Q: What surface does this minibinder cover on its target, the KilA protein from an unclassified Desulfovibrio?

Target sequence: MLKPAAPIFNLPAIRKPVQVQPVEQAPFKTLPAKFLIGDKLVATNADGLISLTDLWKAAGGELKDRPKNWIRSAGPRDFINHLAAKSGGPKTALIHVKHGVGTFAHWQIALAYAKWLSPELHMQVNEVFMRYKTGDATLAEEVIDKVAAIYLLKLFN

Starting binder sequence: MTREELALKIADETLDAAEEAVLEAYEESGVISPEDEYMLDTIEEAGVRTALAQIDAEEERRRRQ

A model of the two together, with the target as the first chain:
Amino acid sequence: MLKPAAPIFNLPAIRKPVQVQPVEQAPFKTLPAKFLIGDKLVATNADGLISLTDLWKAAGGELKDRPKNWIRSAGPRDFINHLAAKSGGPKTALIHVKHGVGTFAHWQIALAYAKWLSPELHMQVNEVFMRYKTGDATLAEEVIDKVAAIYLLKLFN
Amino acid sequence: MTREELALKIADETLDAAEEAVLEAYEESGVISPEDEYMLDTIEEAGVRTALAQIDAEEERRRRQ
Repeated sequence: MLKPAAPIFNLPAIRKPVQVQPVEQAPFKTLPAKFLIGDKLVATNADGLISLTDLWKAAGGELKDRPKNWIRSAGPRDFINHLAAKSGGPKTALIHVKHGVGTFAHWQIALAYAKWLSPELHMQVNEVFMRYKTGDATLAEEVIDKVAAIYLLKLFN
Repeated sequence: MTREELALKIADETLDAAEEAVLEAYEESGVISPEDEYMLDTIEEAGVRTALAQIDAEEERRRRQ
């Protein structure tokens, strides 16, 4: 997963006719440098993996909810195994422990963990999915507003 | 269960016992020391690695059956 380079101005791809290419898009090629879960920012590492440790702290930092306790349960283990099979790479490319810093994971794993930590987030993710499946056009307006906000932040950093 | 899976299960149980010992001391004293926080962080790191190893060991056993 790639972080955006640091250009001040990026032309919106939506406004410019783009030569059609196959829809074989990799998972999120450009994550924000910081990722909001609720109102908390979570770090990414150089490989674009998301800090599970930051998610855990943002959710209250209860020891029973630490990443090791979640990862070893049956559901997350099956999910991680499924993701690894699709990626064709080692599980260490999907979850990385950096000594003294924390645990970092692929965005699919991090989102699964965040939903487990936060039932409210889980409900919100389900709502977005159903809005998409039922063709709720106000969702597209919300997405456009978020892109505009991110673009302005990049302009002034 | 393979010998590797058994070893990983024992490692996981050892980590849980170590964590429980730290928590028991904390409940008794009401204070968590910097040494105990470091121990809990160490246990967490080892626990994640053990969980990933357990997944790999189970997958390898299935592939050989």

A: The binder's two helices cover a basic stretch of the target (Arg66, Lys68, Arg72, Arg77, Lys91), nonpolar residues including Leu63, Ile71, Ile95 and Val97, and a loop carrying His99 and Gly100. All structures and outcomes here are computed predictions, not assay measurements.

Q: The first step substitutes E19D and L52S in the binder. Glu19 forms a salt bridge with the target's Lys68, and Leu52 rests on its Ile95. Is stronger binding predicted?

A: No, predicted binding weakens sharply, and no reliable pose emerges. Aspartate may fall short of the lysine, and serine offers little nonpolar surface.

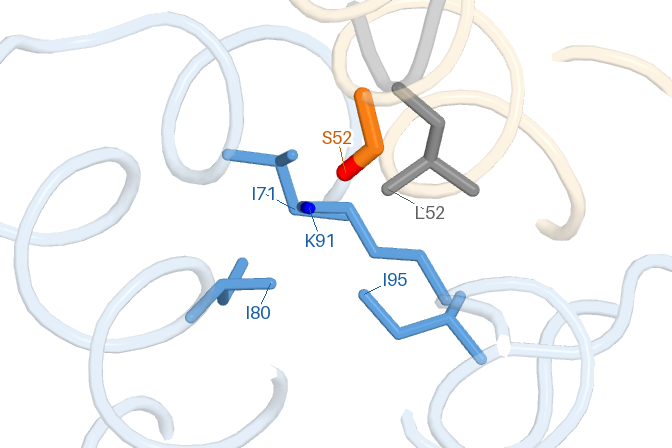
L52S near the target's Ile95, with the old side chain gray, the new one orange and target residues blue. The close-ups each come from a single predicted structure, whose polar contacts are dashed; the description keeps to bonds found in a majority of the models.

Q: Binder Asp41 pairs with the target's Arg66, while Glu44 lies against Arg66, Pro67 and Lys68, hydrogen-bonding to the last one's backbone. Will the target be bound less tightly after D41E and E44Y?

A: Yes, far less tightly in the prediction, with no trustworthy pose. A bulky, neutral ring probably suits this basic patch poorly, though D41E may contribute.

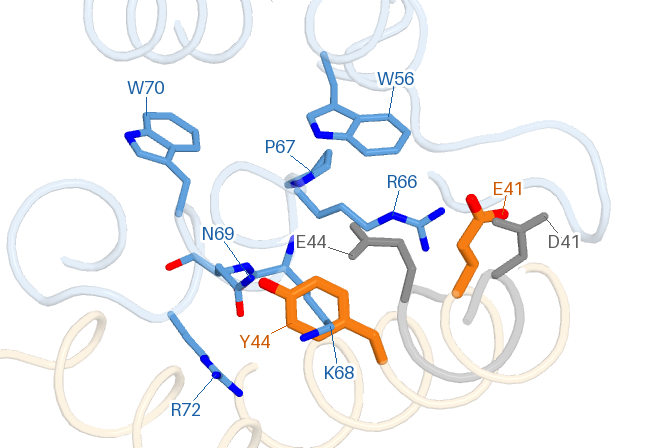
D41E and E44Y beside the target's Arg66, Pro67 and Lys68.

Q: Assume D16S, L23N and Q54N. Asp16 pairs with the target's Arg72, Leu23 covers its Leu63, and Gln54 grazes its Arg77. Is binding predicted to drop?

A: Yes, steeply, and the pose is uncertain. Losing both a charge pair and a hydrophobic contact could explain it.

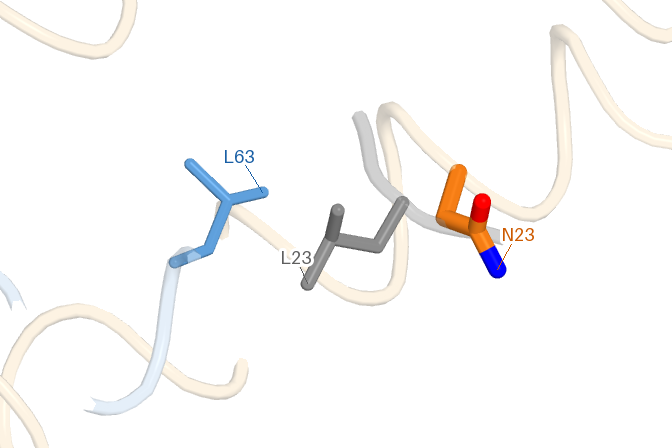
L23N beside the target's Leu63.

Q: Ala51 sits against the target's Ile71 and Arg72, and Asp56 pairs with its Lys91. Is the A51M, D56Q variant a worse binder than the incumbent, the best design so far?

A: No, they are predicted to be comparable, so the starting design stays. Met51 keeps alanine's partners, while Gln56 has no steady contact. Elsewhere, binder Tyr26 gains the target's Leu63, and Asp12 and Val48 lose some packing. The salt bridge at 56 may be dispensable, or its loss offset.

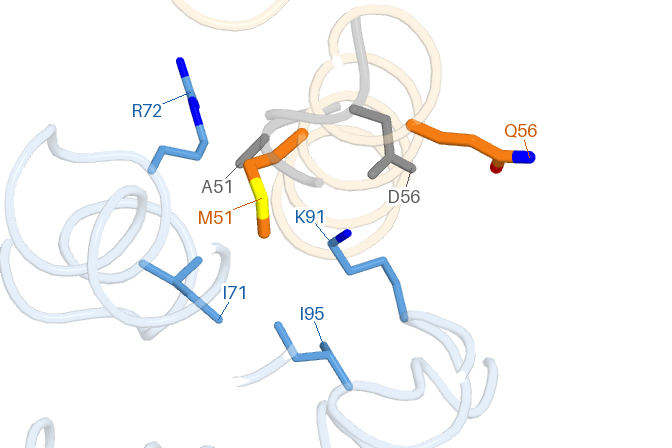
A51M and D56Q with the target's Ile71, Arg72 and Lys91.

Q: Ile43 skims the target's Lys68. Glu45 touches its Val97 and hydrogen-bonds to His99 and the Gly100 backbone, and Ile55 lies on its Arg77 and Lys91. Do I43L, E45K and I55Q strengthen predicted binding?

A: No, it weakens greatly, leaving no dependable pose. Lysine cannot accept hydrogen bonds as glutamate does, and glutamine makes position 55 polar. Either could be costly.

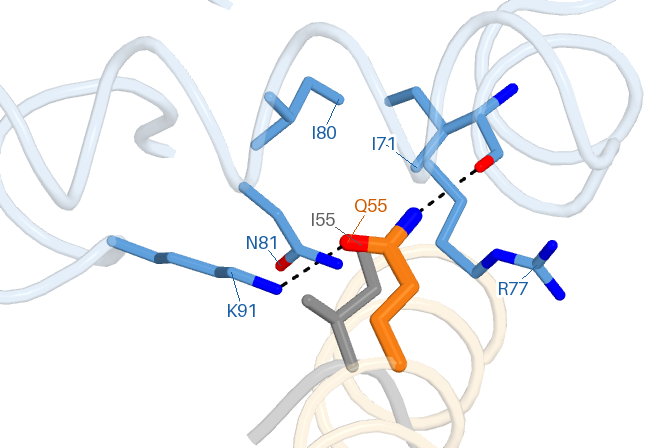
I55Q near the target's Arg77, Ile80 and Lys91.

Q: Asp12 leans on the target's Arg72 and pairs with its charge, and Gly47 hardly reaches its Lys68. Will binding be looser after D12E and G47A?

A: No, it is modelled as about equally tight, and the incumbent stays. Glu12 keeps the salt bridge and Ala47 meets Lys68, but binder Glu44 and Val48 lose the target's Pro67. These small changes may cancel.

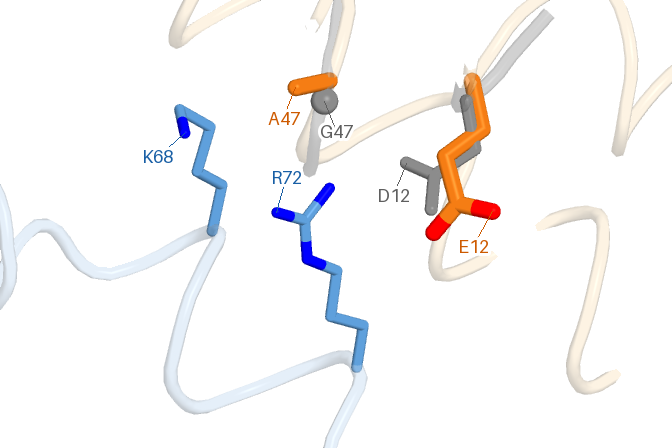
D12E and G47A with the target's Lys68 and Arg72.

Q: Assume D16E, R49L and A51S. Asp16 pairs with the target's Arg72, Arg49 lies on its Val97, and Ala51 on its Ile71 and Arg72. Is binding predicted to drop?

A: No, it is predicted to rise, making this the incumbent. Glu16 adds packing to its salt bridge, Leu49 keeps Val97, and Ser51 hydrogen-bonds to the target's Arg77, which loses its pairing with binder Glu58. The new hydrogen bond may help, as may removing a positive charge near a basic surface.

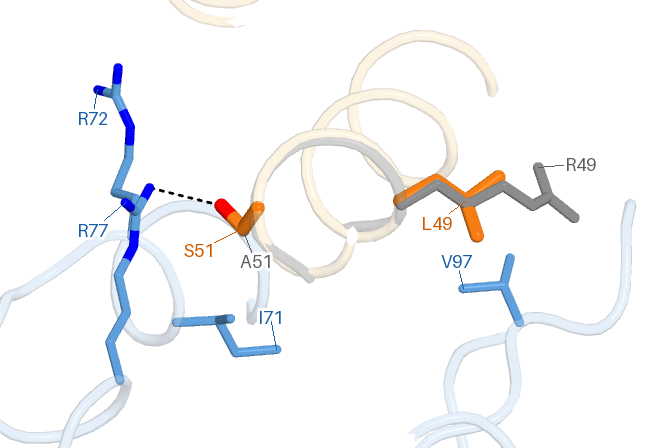
R49L and A51S with the target's Ile71, Arg72, Arg77 and Val97.

Q: Glu16 pairs with the target's Arg72, Glu45 holds its His99 loop, and Leu52 covers its Ile95. Is the E16K, E45L, L52K variant worse?

A: Yes, much worse by prediction, without a credible pose. Two added lysines probably repel this positive surface, and leucine's side chain cannot hydrogen-bond to the loop.

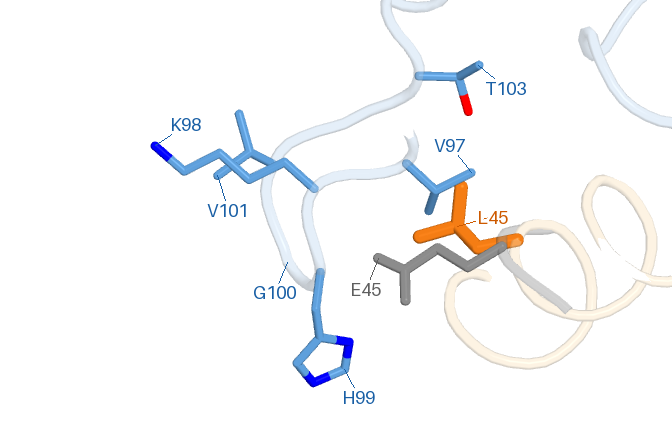
E45L beside the target's Val97, His99 and Gly100.

Q: Leu40 touches the target's Leu63, Ser51 bonds to its Arg77, and Ile55 contacts its Arg77, Asn81 and Lys91. Do L40V, S51A and I55V bring stronger binding?

A: No, computed binding weakens markedly. Val40 still touches Leu63, Ala51 returns to Ile71 and Arg72, and Val55 loses Asn81, which binder Glu59 picks up. The lost serine bond and the smaller valines are plausible causes, but this step cannot separate them.

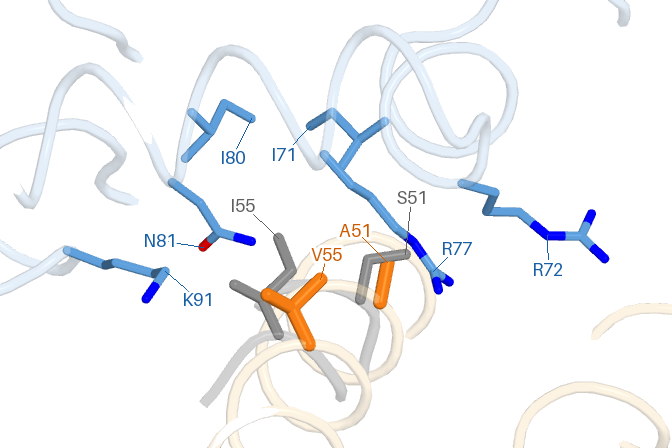
S51A and I55V with the target's Ile71, Arg72, Arg77, Asn81 and Lys91.

Q: Glu44 lies along the target's Arg66, Pro67 and Lys68, with a salt bridge to the first and a backbone hydrogen bond to the last. Ile55 touches its Arg77, Asn81 and Lys91. Will E44D and I55M loosen binding?

A: No, tighter binding is predicted, and both carry forward. Asp44 keeps the backbone bond, though not the salt bridge or Pro67. Met55 trades Asn81 for the target's Ile80, and binder Tyr38 now bonds to His99. Flexible methionine may fit this nonpolar spot better, though neither substitution is tested alone.

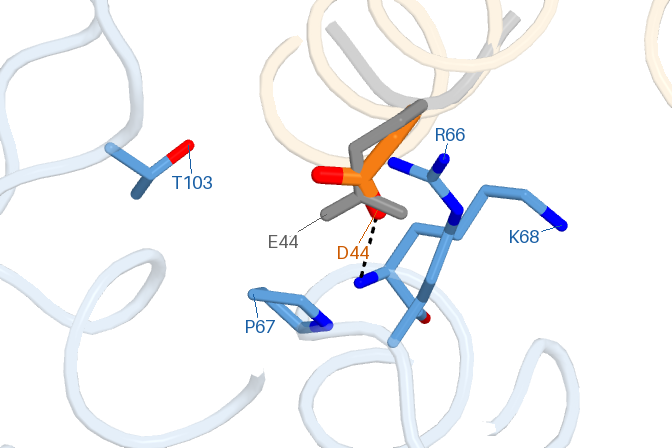
E44D beside the target's Arg66, Pro67 and Lys68.

Q: Assume E45Y, S51V and M55Y. Glu45 bonds to the target's His99 loop, Ser51 to its Arg77, and Met55 lies on its Arg77, Ile80 and Lys91. Is binding predicted to drop?

A: Yes, heavily, and no pose is convincing. The loop loses its acidic partner, valine lacks serine's hydroxyl, and two rigid rings may crowd the interface.

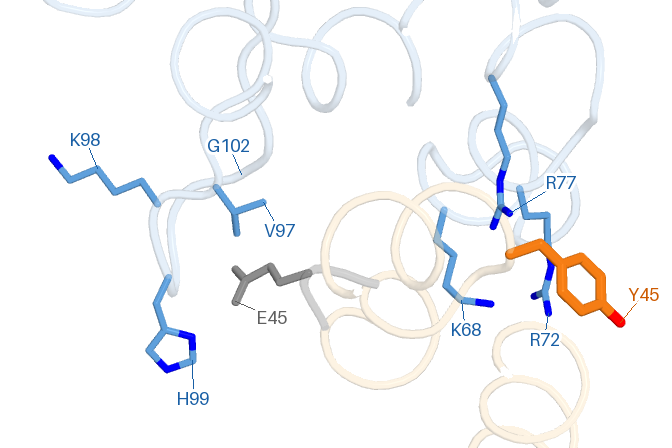
E45Y near the target's Val97 and His99.

Q: Glu16 pairs with the target's Arg72, Leu23 touches its Leu63, and Asp44 contacts its Arg66 and Lys68, including the latter's backbone. Is the E16D, L23F, D44L variant worse?

A: Yes, it is predicted to be far worse, and the binder shifts. Asp16 now pairs with Arg66 and Lys68, while Phe23 and Leu44 reach the target's Trp56. The backbone bond and binder Asp41's salt bridge disappear, suggesting that an acid at 44 helps hold the alignment.

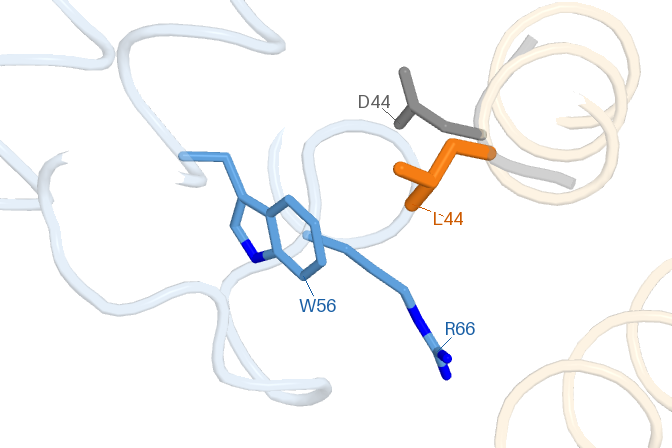
D44L with the target's Trp56 and Arg66.

Q: Glu19 pairs with the target's Lys68, Tyr38 bonds to its His99, and Glu45 to its His99 and Gly100. Do E19P, Y38E and E45Q strengthen binding?

A: No, predicted binding weakens. Pro19 and Glu38 make no lasting contact, and Gln45 keeps Val97 and Gly100 but loses His99. Giving up both histidine bonds and a salt bridge probably hurts, and proline may strain the first helix.

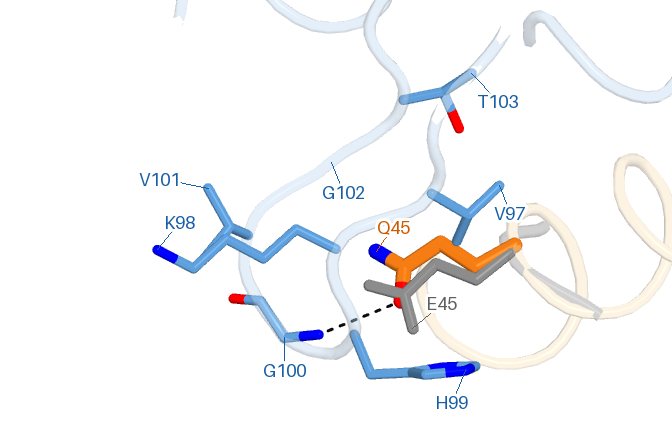
E45Q beside the target's Val97, His99 and Gly100.

Q: Glu16, Glu19 and Asp56 form salt bridges with the target's Arg72, Lys68 and Lys91, respectively. Will binding be looser after E16L, E19L and D56F?

A: Yes, much looser in the model, with the pose unresolved. Three charge pairs go at once. Since the one at 56 was lost earlier without evident cost, the first helix's acids are likelier suspects, though phenylalanine could also interfere.

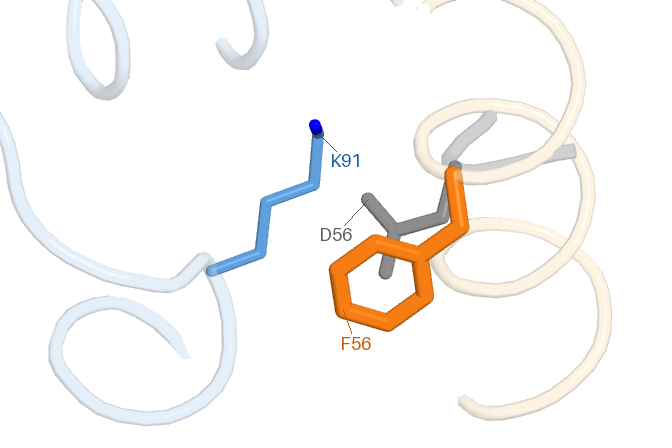
D56F beside the target's Lys91.

Q: Assume D44E, E45W and Q54V. Asp44 bonds to the target's Lys68 backbone, Glu45 to its His99 and Gly100, and Gln54 to its Arg77. Is binding predicted to drop?

A: Yes, substantially. Glu44 regains Pro67 and the Arg66 salt bridge, which binder Asp41 gives up as it turns to the loop. Trp45 touches Val97 and His99 without hydrogen-bonding, and Val54 scarcely meets Arg77. Earlier incumbents carried Glu44, so the lost bonds at 45 and 54 seem likelier causes.

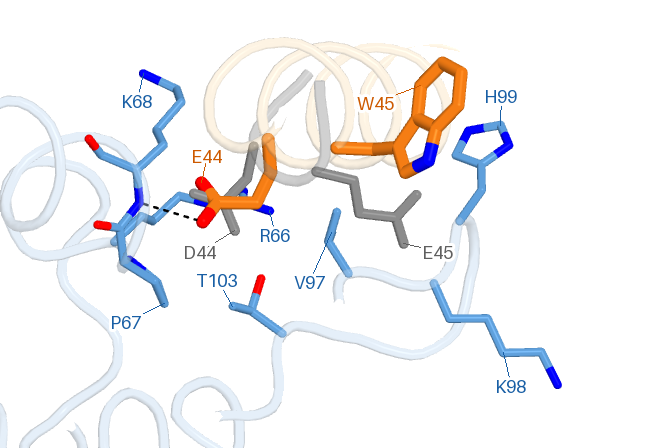
D44E and E45W with the target's Arg66, Lys68, Val97 and His99.

Q: Asp12 and Glu16 both pair with the target's Arg72, while Ala46 has no steady target contact. Is the D12E, E16D, A46L variant worse?

A: No, it is predicted to be better and becomes the incumbent. Both salt bridges persist, and Glu12 also lies against Arg72. Leu46 makes no stable contact, and D12E earlier appeared in a level result, so the contacts do not fully explain the gain.

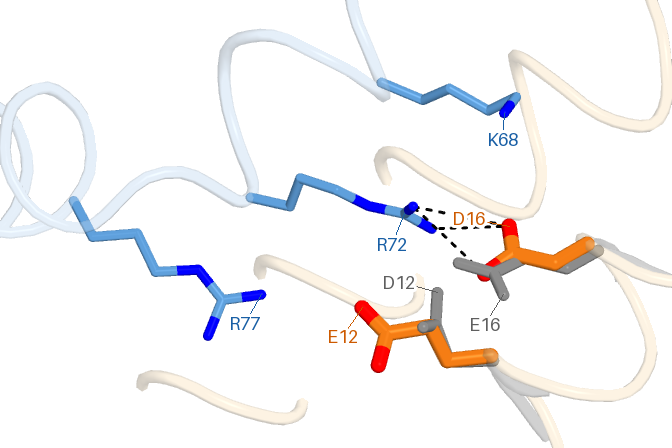
D12E and E16D near the target's Arg72.

Q: Which design is best overall?

A: That last one, predicted to bind far better than the start, with a confidently modelled interface. It carries D12E, E44D, A46L, R49L, A51S and I55M.

Final sequence: MTREELALKIAEETLDAAEEAVLEAYEESGVISPEDEYMLDTIDELGVLTSLAQMDAEEERRRRQ

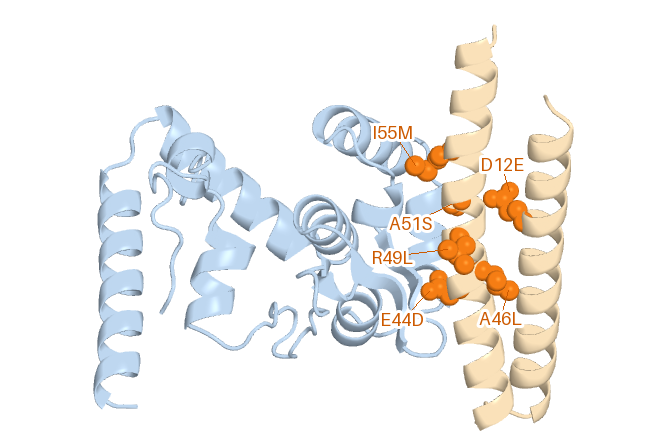
The final complex, with the target pale blue, the binder pale orange and side chains that differ from the start as orange spheres.

Q: What does this target want from a binder?

A: The predictions favor acids at binder positions 12 and 16 for the target's Arg72, at 19 for Lys68, and at 41 and 44 around Arg66 and the Lys68 backbone. Glu45, joined by Tyr38, suits the His99 loop. Every variant replacing Glu45 fares worse, though always alongside other substitutions.

They also favor nonpolar contacts: leucines at 23 and 40 on the target's Leu63, Val48 at the center, Leu49 on Val97, Leu52 on Ile95, and Met55 reaching Ile80. Ser51 and Gln54 supply hydrogen bonds to Arg77. The things to avoid appear to be added lysines, bulky rings at 44, 45 or 55, polar residues at 23 or 52, and stripping acids from the first helix.